The binder covers a patch of a gamma-glutamylcyclotransferase from Epsilonproteobacteria where a short helical stretch runs into a strand, with a loop alongside. The patch mixes positively charged side chains with exposed hydrophobic ones, and the binder is a nanobody (VHH). All structures and outcomes here come from computational prediction, so real binding may differ.

Target, possibly one domain of the protein: MIKNSEFLFVYGTLQRGFNNPFAKFLRKSSIFIGKGYIRGKKYQIKWYPGVKRSLYKKDRVYGEIYKIFNSKALFRVLDRYEEATKYNFKNFEFIRRKSPVIKNGKIYISWVYFYQS

Starting nanobody, numbered sequentially along the chain: EVQLVESGGGLVQAGGSLRLSCAASGFTFSDYSMYWYRQAPGKEREWVAAINPLGNTDYADSVKGRFTISRDNSKNTVYLQMNSLKPEDTAVYYCNVDIIDSSGGRRYYWGQGTQVTVSS

At the start, the binder's CDR2 lies across target K28 to I31 and reaches K67 and F69. CDR3 gathers around target R16, and D31 in CDR1 forms a salt bridge with target K28. Each round makes one or more replacements in the parent, the best design so far, and is judged against it.

Round 1 tries D58H in CDR2, where the aspartate lies against target K67 and forms a salt bridge with it. The modelled interaction gets weaker. The variant has no reliable pose, so its contacts are unknown, but a bulky ring may fit poorly here.

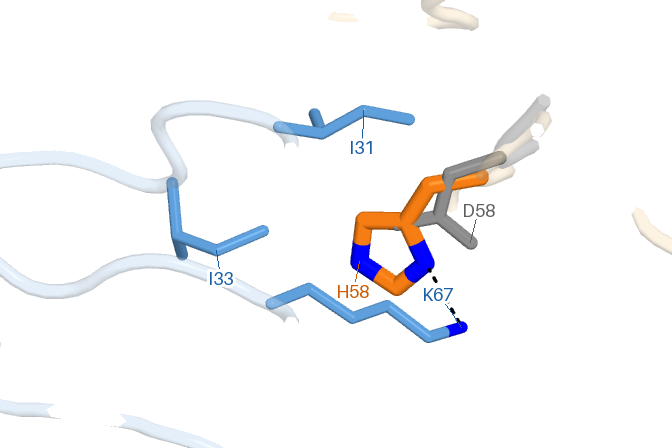
D58H is shown near target I31, I33 and K67, with the old side chain gray, the new one orange and target residues blue. Here and below, any dashes link polar atoms that lie close in one sampled model; only those that persist from model to model count as bonds in the text.

Round 2 makes P53K, replacing a CDR2 proline that rests on target K28. This is expected to be a much weaker binder, and no dependable pose emerges. Losing proline's rigidity may loosen the loop, and the lysine would bring positive charge to an already positive surface.

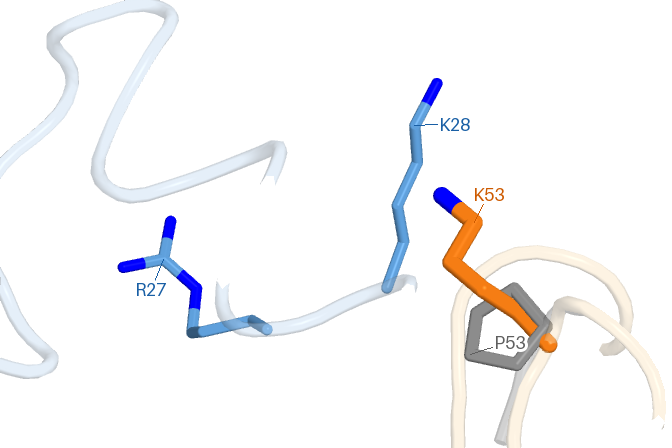
P53K is shown with target R27 and K28.

In round 3, T57D changes a CDR2 threonine that only grazes target I31 and F69. The modelled interaction is essentially unchanged. Aspartate stays just as peripheral, which probably explains why its charge matters little.

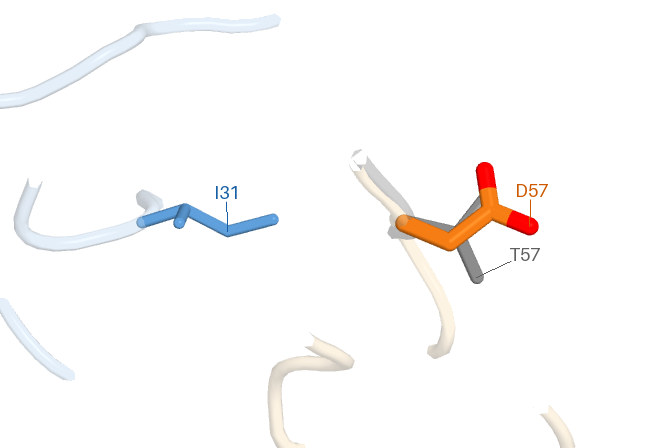
T57D is shown beside target I31.

Round 4 tests I100W in CDR3, where isoleucine sits against target R16 and R27. Predicted binding stays about level. Tryptophan keeps R16 and trades R27 for G17, so there seems to be room for a large ring but no reward for it.

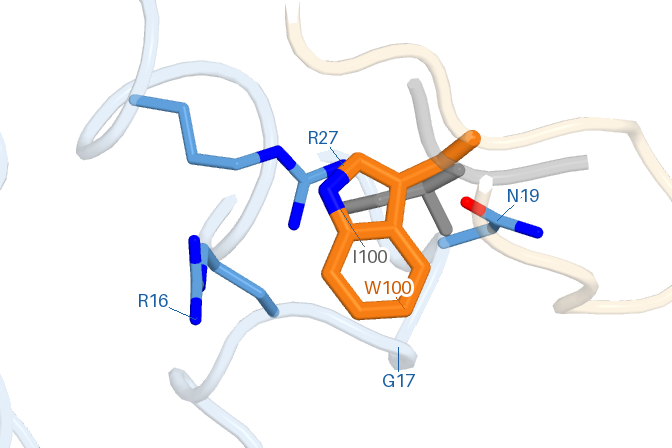
I100W is shown with target R16, G17, N19 and R27.

Round 5 brings A50L to CDR2, at an alanine whose methyl group meets target I31. The modelled interaction gets far weaker, with no convincing placement of the binder. Leucine suits a hydrophobic partner chemically, so the likely trouble is a lack of space.

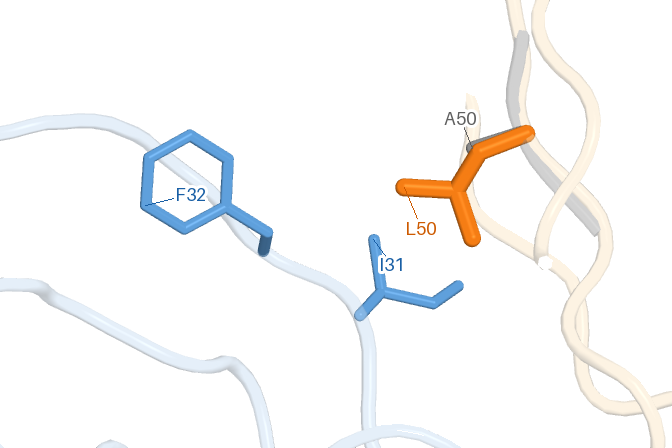
A50L, overlaid on the parent's pose, is shown with target I31 and F32.

Round 6 combines L54P/R106N. The CDR2 leucine touches target K28 and S29, while the CDR3 arginine leans on target R16, pairs with E64 and sits near the like charges of R16 and K35. The pair is expected to make a much weaker binder, and its pose is uncertain. A second consecutive proline could distort CDR2, or the E64 salt bridge could be missed; the effects cannot be separated.

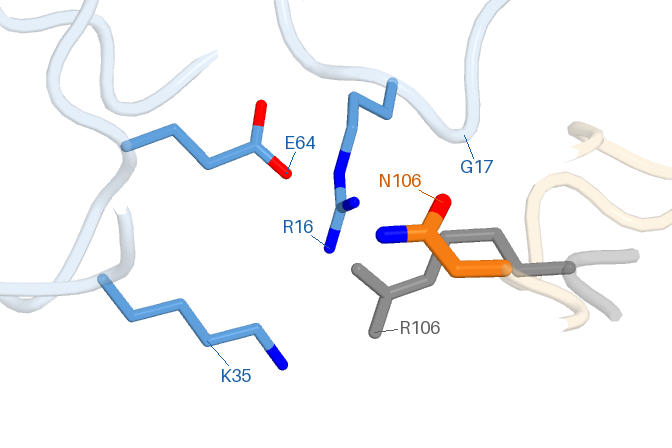
R106N, overlaid on the parent's pose, is shown with target R16, G17, K35 and E64.

Round 7 tries N52T. This CDR2 asparagine hydrogen-bonds to the backbone of target S30 and packs against S30 and I31. The modelled interaction weakens sharply, leaving no trustworthy pose. Threonine is polar too, but it is shorter and branched, and probably cannot reproduce the amide's hydrogen bond.

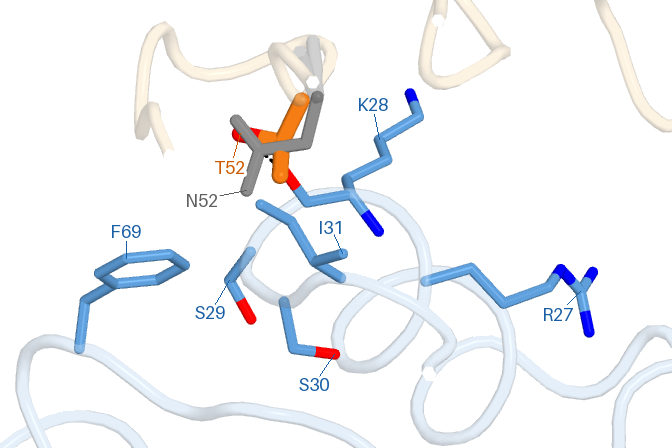
N52T is shown with target R27 to I31 and F69.

Round 8 makes N52P, at the same asparagine bonded to target S30. A far weaker binder is expected, again without a settled pose. Proline has no side-chain donor and restricts the backbone, which supports the idea that the asparagine's geometry matters.

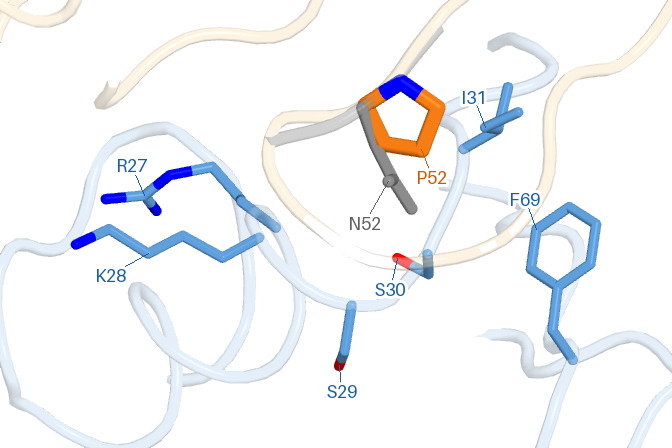
N52P, overlaid on the parent's pose, is shown with target R27 to I31 and F69.

In round 9, D58A replaces the aspartate paired with target K67. The modelled interaction gets stronger, and this design becomes the parent. Alanine packs against target I31, and binder Y35 gains a hydrogen bond to the backbone of target F32, though binder N52 no longer packs on S30. The salt bridge appears dispensable: a small nonpolar side chain may let the binder settle against the strand, as histidine presumably could not.

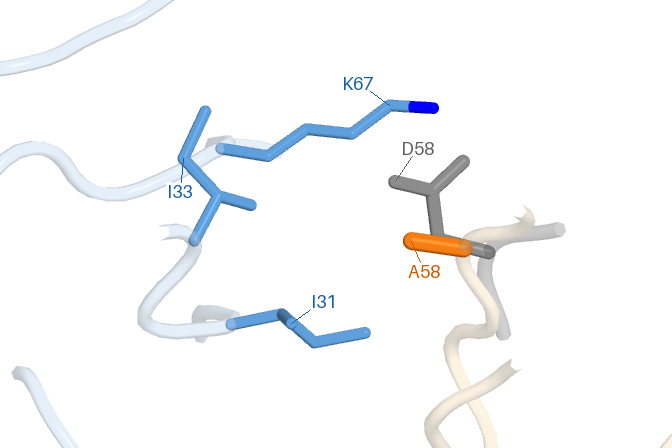
D58A is shown with target I31, I33 and K67.

Round 10 pairs P53D, at the proline on target K28, with D98W, at a CDR3 aspartate that lies against target R16 in a salt bridge. The result is expected to be a much weaker binder, and it cannot be placed with confidence. Loss of the proline's shape, loss of the charge pair or tryptophan's bulk could each be responsible.

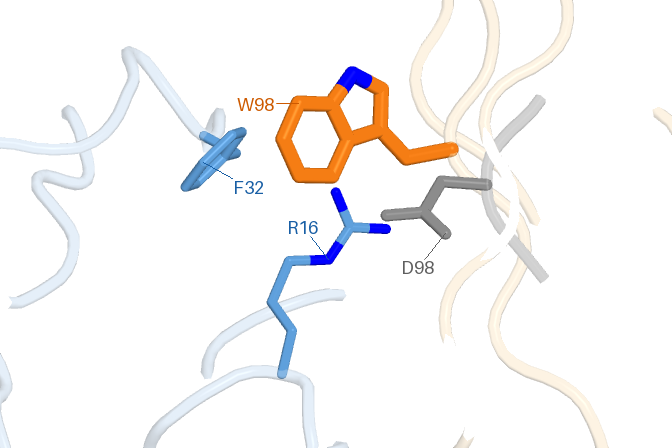
D98W is shown with target R16 and F32.

Round 11 tests G104N, at a CDR3 glycine that just brushes target G17 and N19. The modelled interaction strengthens, and the replacement is carried forward. The asparagine makes no consistent contact with the target. Elsewhere, binder S33 gains a hydrogen bond to the backbone of target R27 and binder Y35 packs against target F32, while binder D101 loses its backbone hydrogen bond to target N19. The benefit looks indirect, perhaps through a change in loop shape.

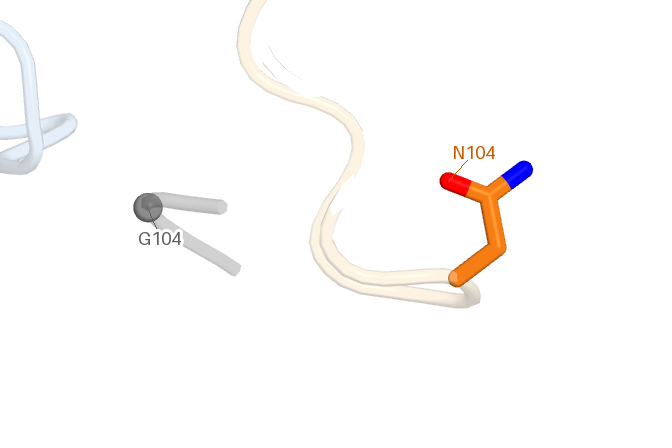
G104N is shown with the old binder overlaid on the new pose and no target residue near enough to draw.

Round 12 makes L54I, where the leucine now rests on target S29. The variant is expected to be a weaker binder. Isoleucine still meets S29, but the hydrogen bond from binder Y35 to target F32 disappears. Branching nearer the backbone may shift CDR2 and, with it, the binder's seat on the strand.

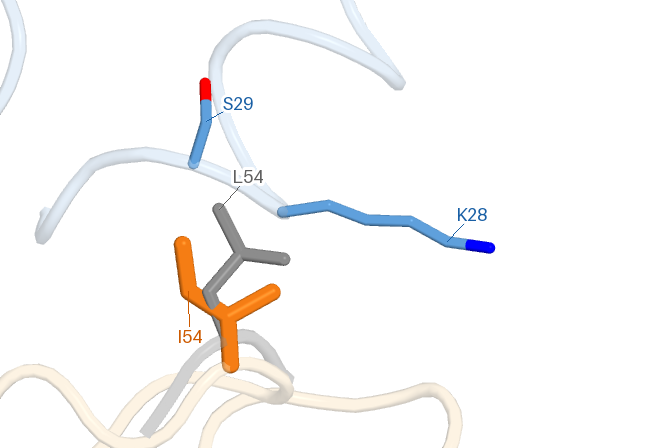
L54I is shown with target K28 and S29.

Round 13 joins S33P/L54V, changing the CDR1 serine bonded to the backbone of target R27 and the leucine on target S29. The modelled interaction gets much weaker, and no clear pose is found. Proline cannot donate serine's hydrogen bond, and valine branches as isoleucine does, so both may contribute.

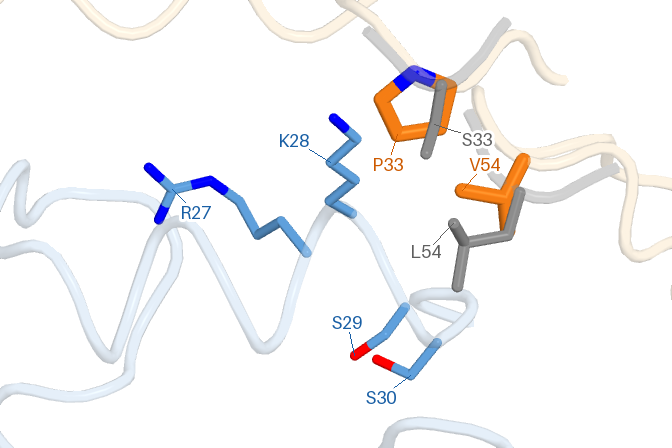
S33P/L54V is shown with target R27, K28, S29 and S30.

Round 14 tries Y32E/T57I. The CDR1 tyrosine has no regular contact with the target, and the threonine skims target I31 and F69. This is expected to be a stronger binder, and it takes over as parent. Glutamate makes no lasting contact and isoleucine remains marginal, but binder Y35 now also packs against target I31. Added negative charge may suit the positive patch, or isoleucine may help shape CDR2, but the contacts do not show which replacement helps.

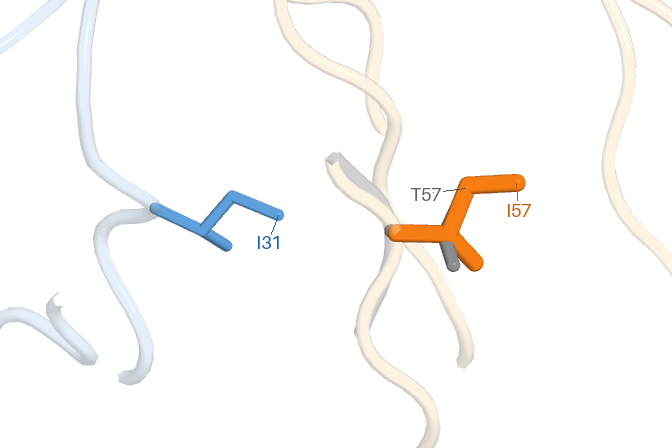
T57I is shown beside target I31.

Round 15 combines I51V/A58L in CDR2, where the isoleucine lightly touches target I31 and the alanine packs against it. The modelled interaction weakens. Valine loses steady contact, while leucine reaches both I31 and K67. In the framework, W47 loses its packing on target I33 and D61 its salt bridge with target K106. The larger residue at 58 may prop that edge away, though I51V could share the responsibility.

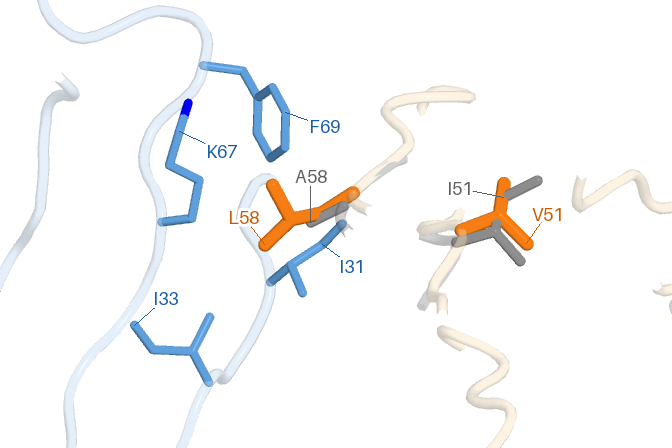
I51V/A58L is shown with target I31, I33, K67 and F69.

Round 16 makes N52D/A58E. The asparagine now lies against target K28 while still bonding to the S30 backbone, and the alanine sits on target I31. A much weaker binder is expected, with no reliable pose. Aspartate lacks the amide's donor, and glutamate puts bulk and charge beside a hydrophobic residue. Either could outweigh any attraction to the nearby target lysines.

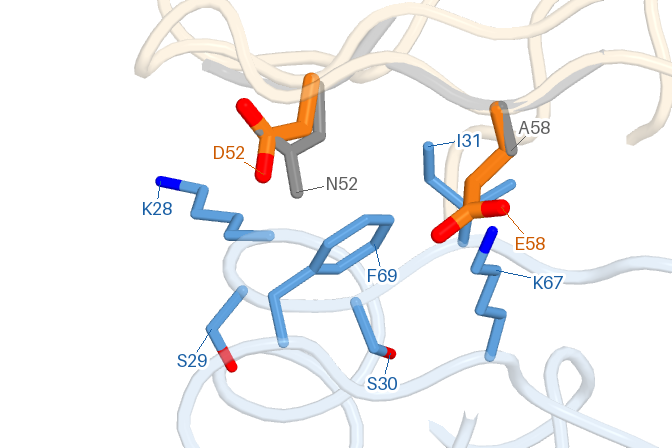
N52D/A58E, overlaid on the parent's pose, is shown with target K28 to I31, K67 and F69.

Round 17 tests A50W, at the other alanine against target I31. The modelled interaction gets far weaker, and the binder's position is unresolved. Together with the leucine result, this suggests a space with room for little more than a methyl group.

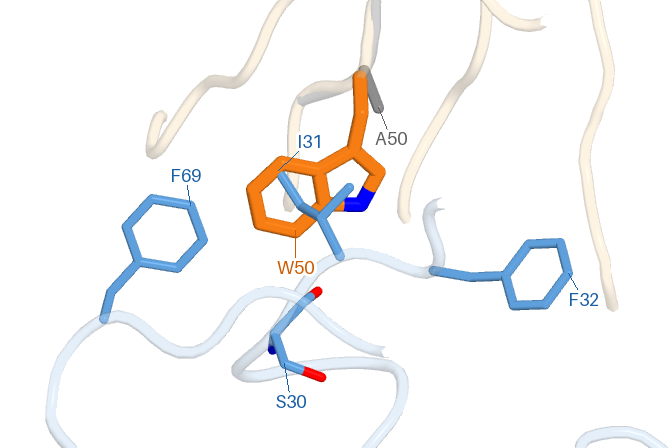
A50W, overlaid on the parent's pose, is shown with target S30, I31, F32 and F69.

Round 18 tries I100F, where the isoleucine now touches target N19. Predicted binding hardly moves, and the parent is retained. Phenylalanine keeps the N19 contact, although binder D61 loses its salt bridge with target K106. As with tryptophan, a ring seems tolerated without adding anything.

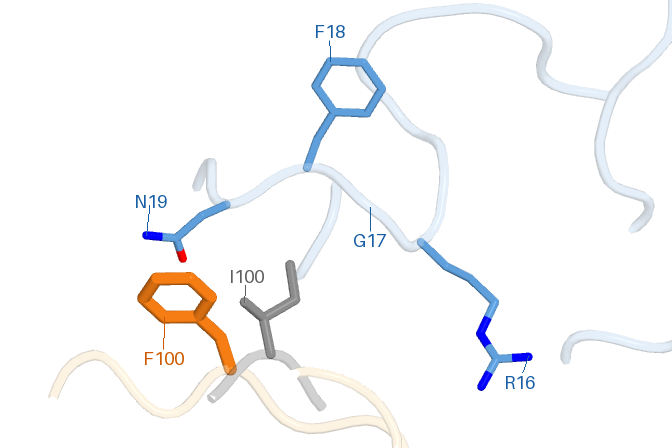
I100F is shown with target R16, G17, F18 and N19.

The best design overall comes from round 14 and carries Y32E/T57I/D58A/G104N. It is expected to be a far stronger binder than the start, with moderate confidence in its predicted interface.

Final nanobody: EVQLVESGGGLVQAGGSLRLSCAASGFTFSDESMYWYRQAPGKEREWVAAINPLGNIAYADSVKGRFTISRDNSKNTVYLQMNSLKPEDTAVYYCNVDIIDSSNGRRYYWGQGTQVTVSS

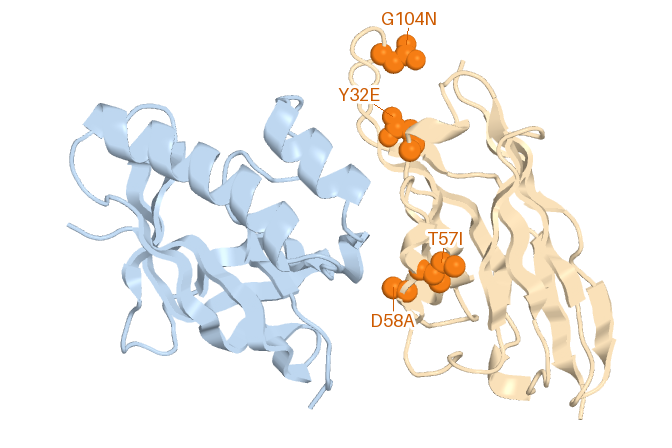
The final complex shows the target in pale blue and the binder in pale orange, with side chains that differ from the start as orange spheres.

The predictions favor a close fit around target I31, with small side chains at binder positions 50 and 58. Alanine serves at both, and at 58 it outperforms a salt bridge to target K67. Next to them, binder Y35 covers target I31 and F32 and bonds to the F32 backbone, while binder W47 rests on target I33; neither binder residue was varied.

Along the helical stretch and the turn beyond it, the favored arrangement has binder N52 and S33 hydrogen-bonding to the backbones of target S30 and R27, respectively. Binder P53 sits on target K28, L54 on S29 and N56 on F69. Acidic side chains at binder positions 98 and 61 pair with target R16 and K106, though their individual worth is not isolated.

The predictions argue against bulk at binder 50 or 58, replacing N52 or P53, and branching next to the backbone at 54. Binder positions 57 and 100 are more forgiving, and modelled gains can also come from positions with little direct contact, as with G104N and the Y32E/T57I pair.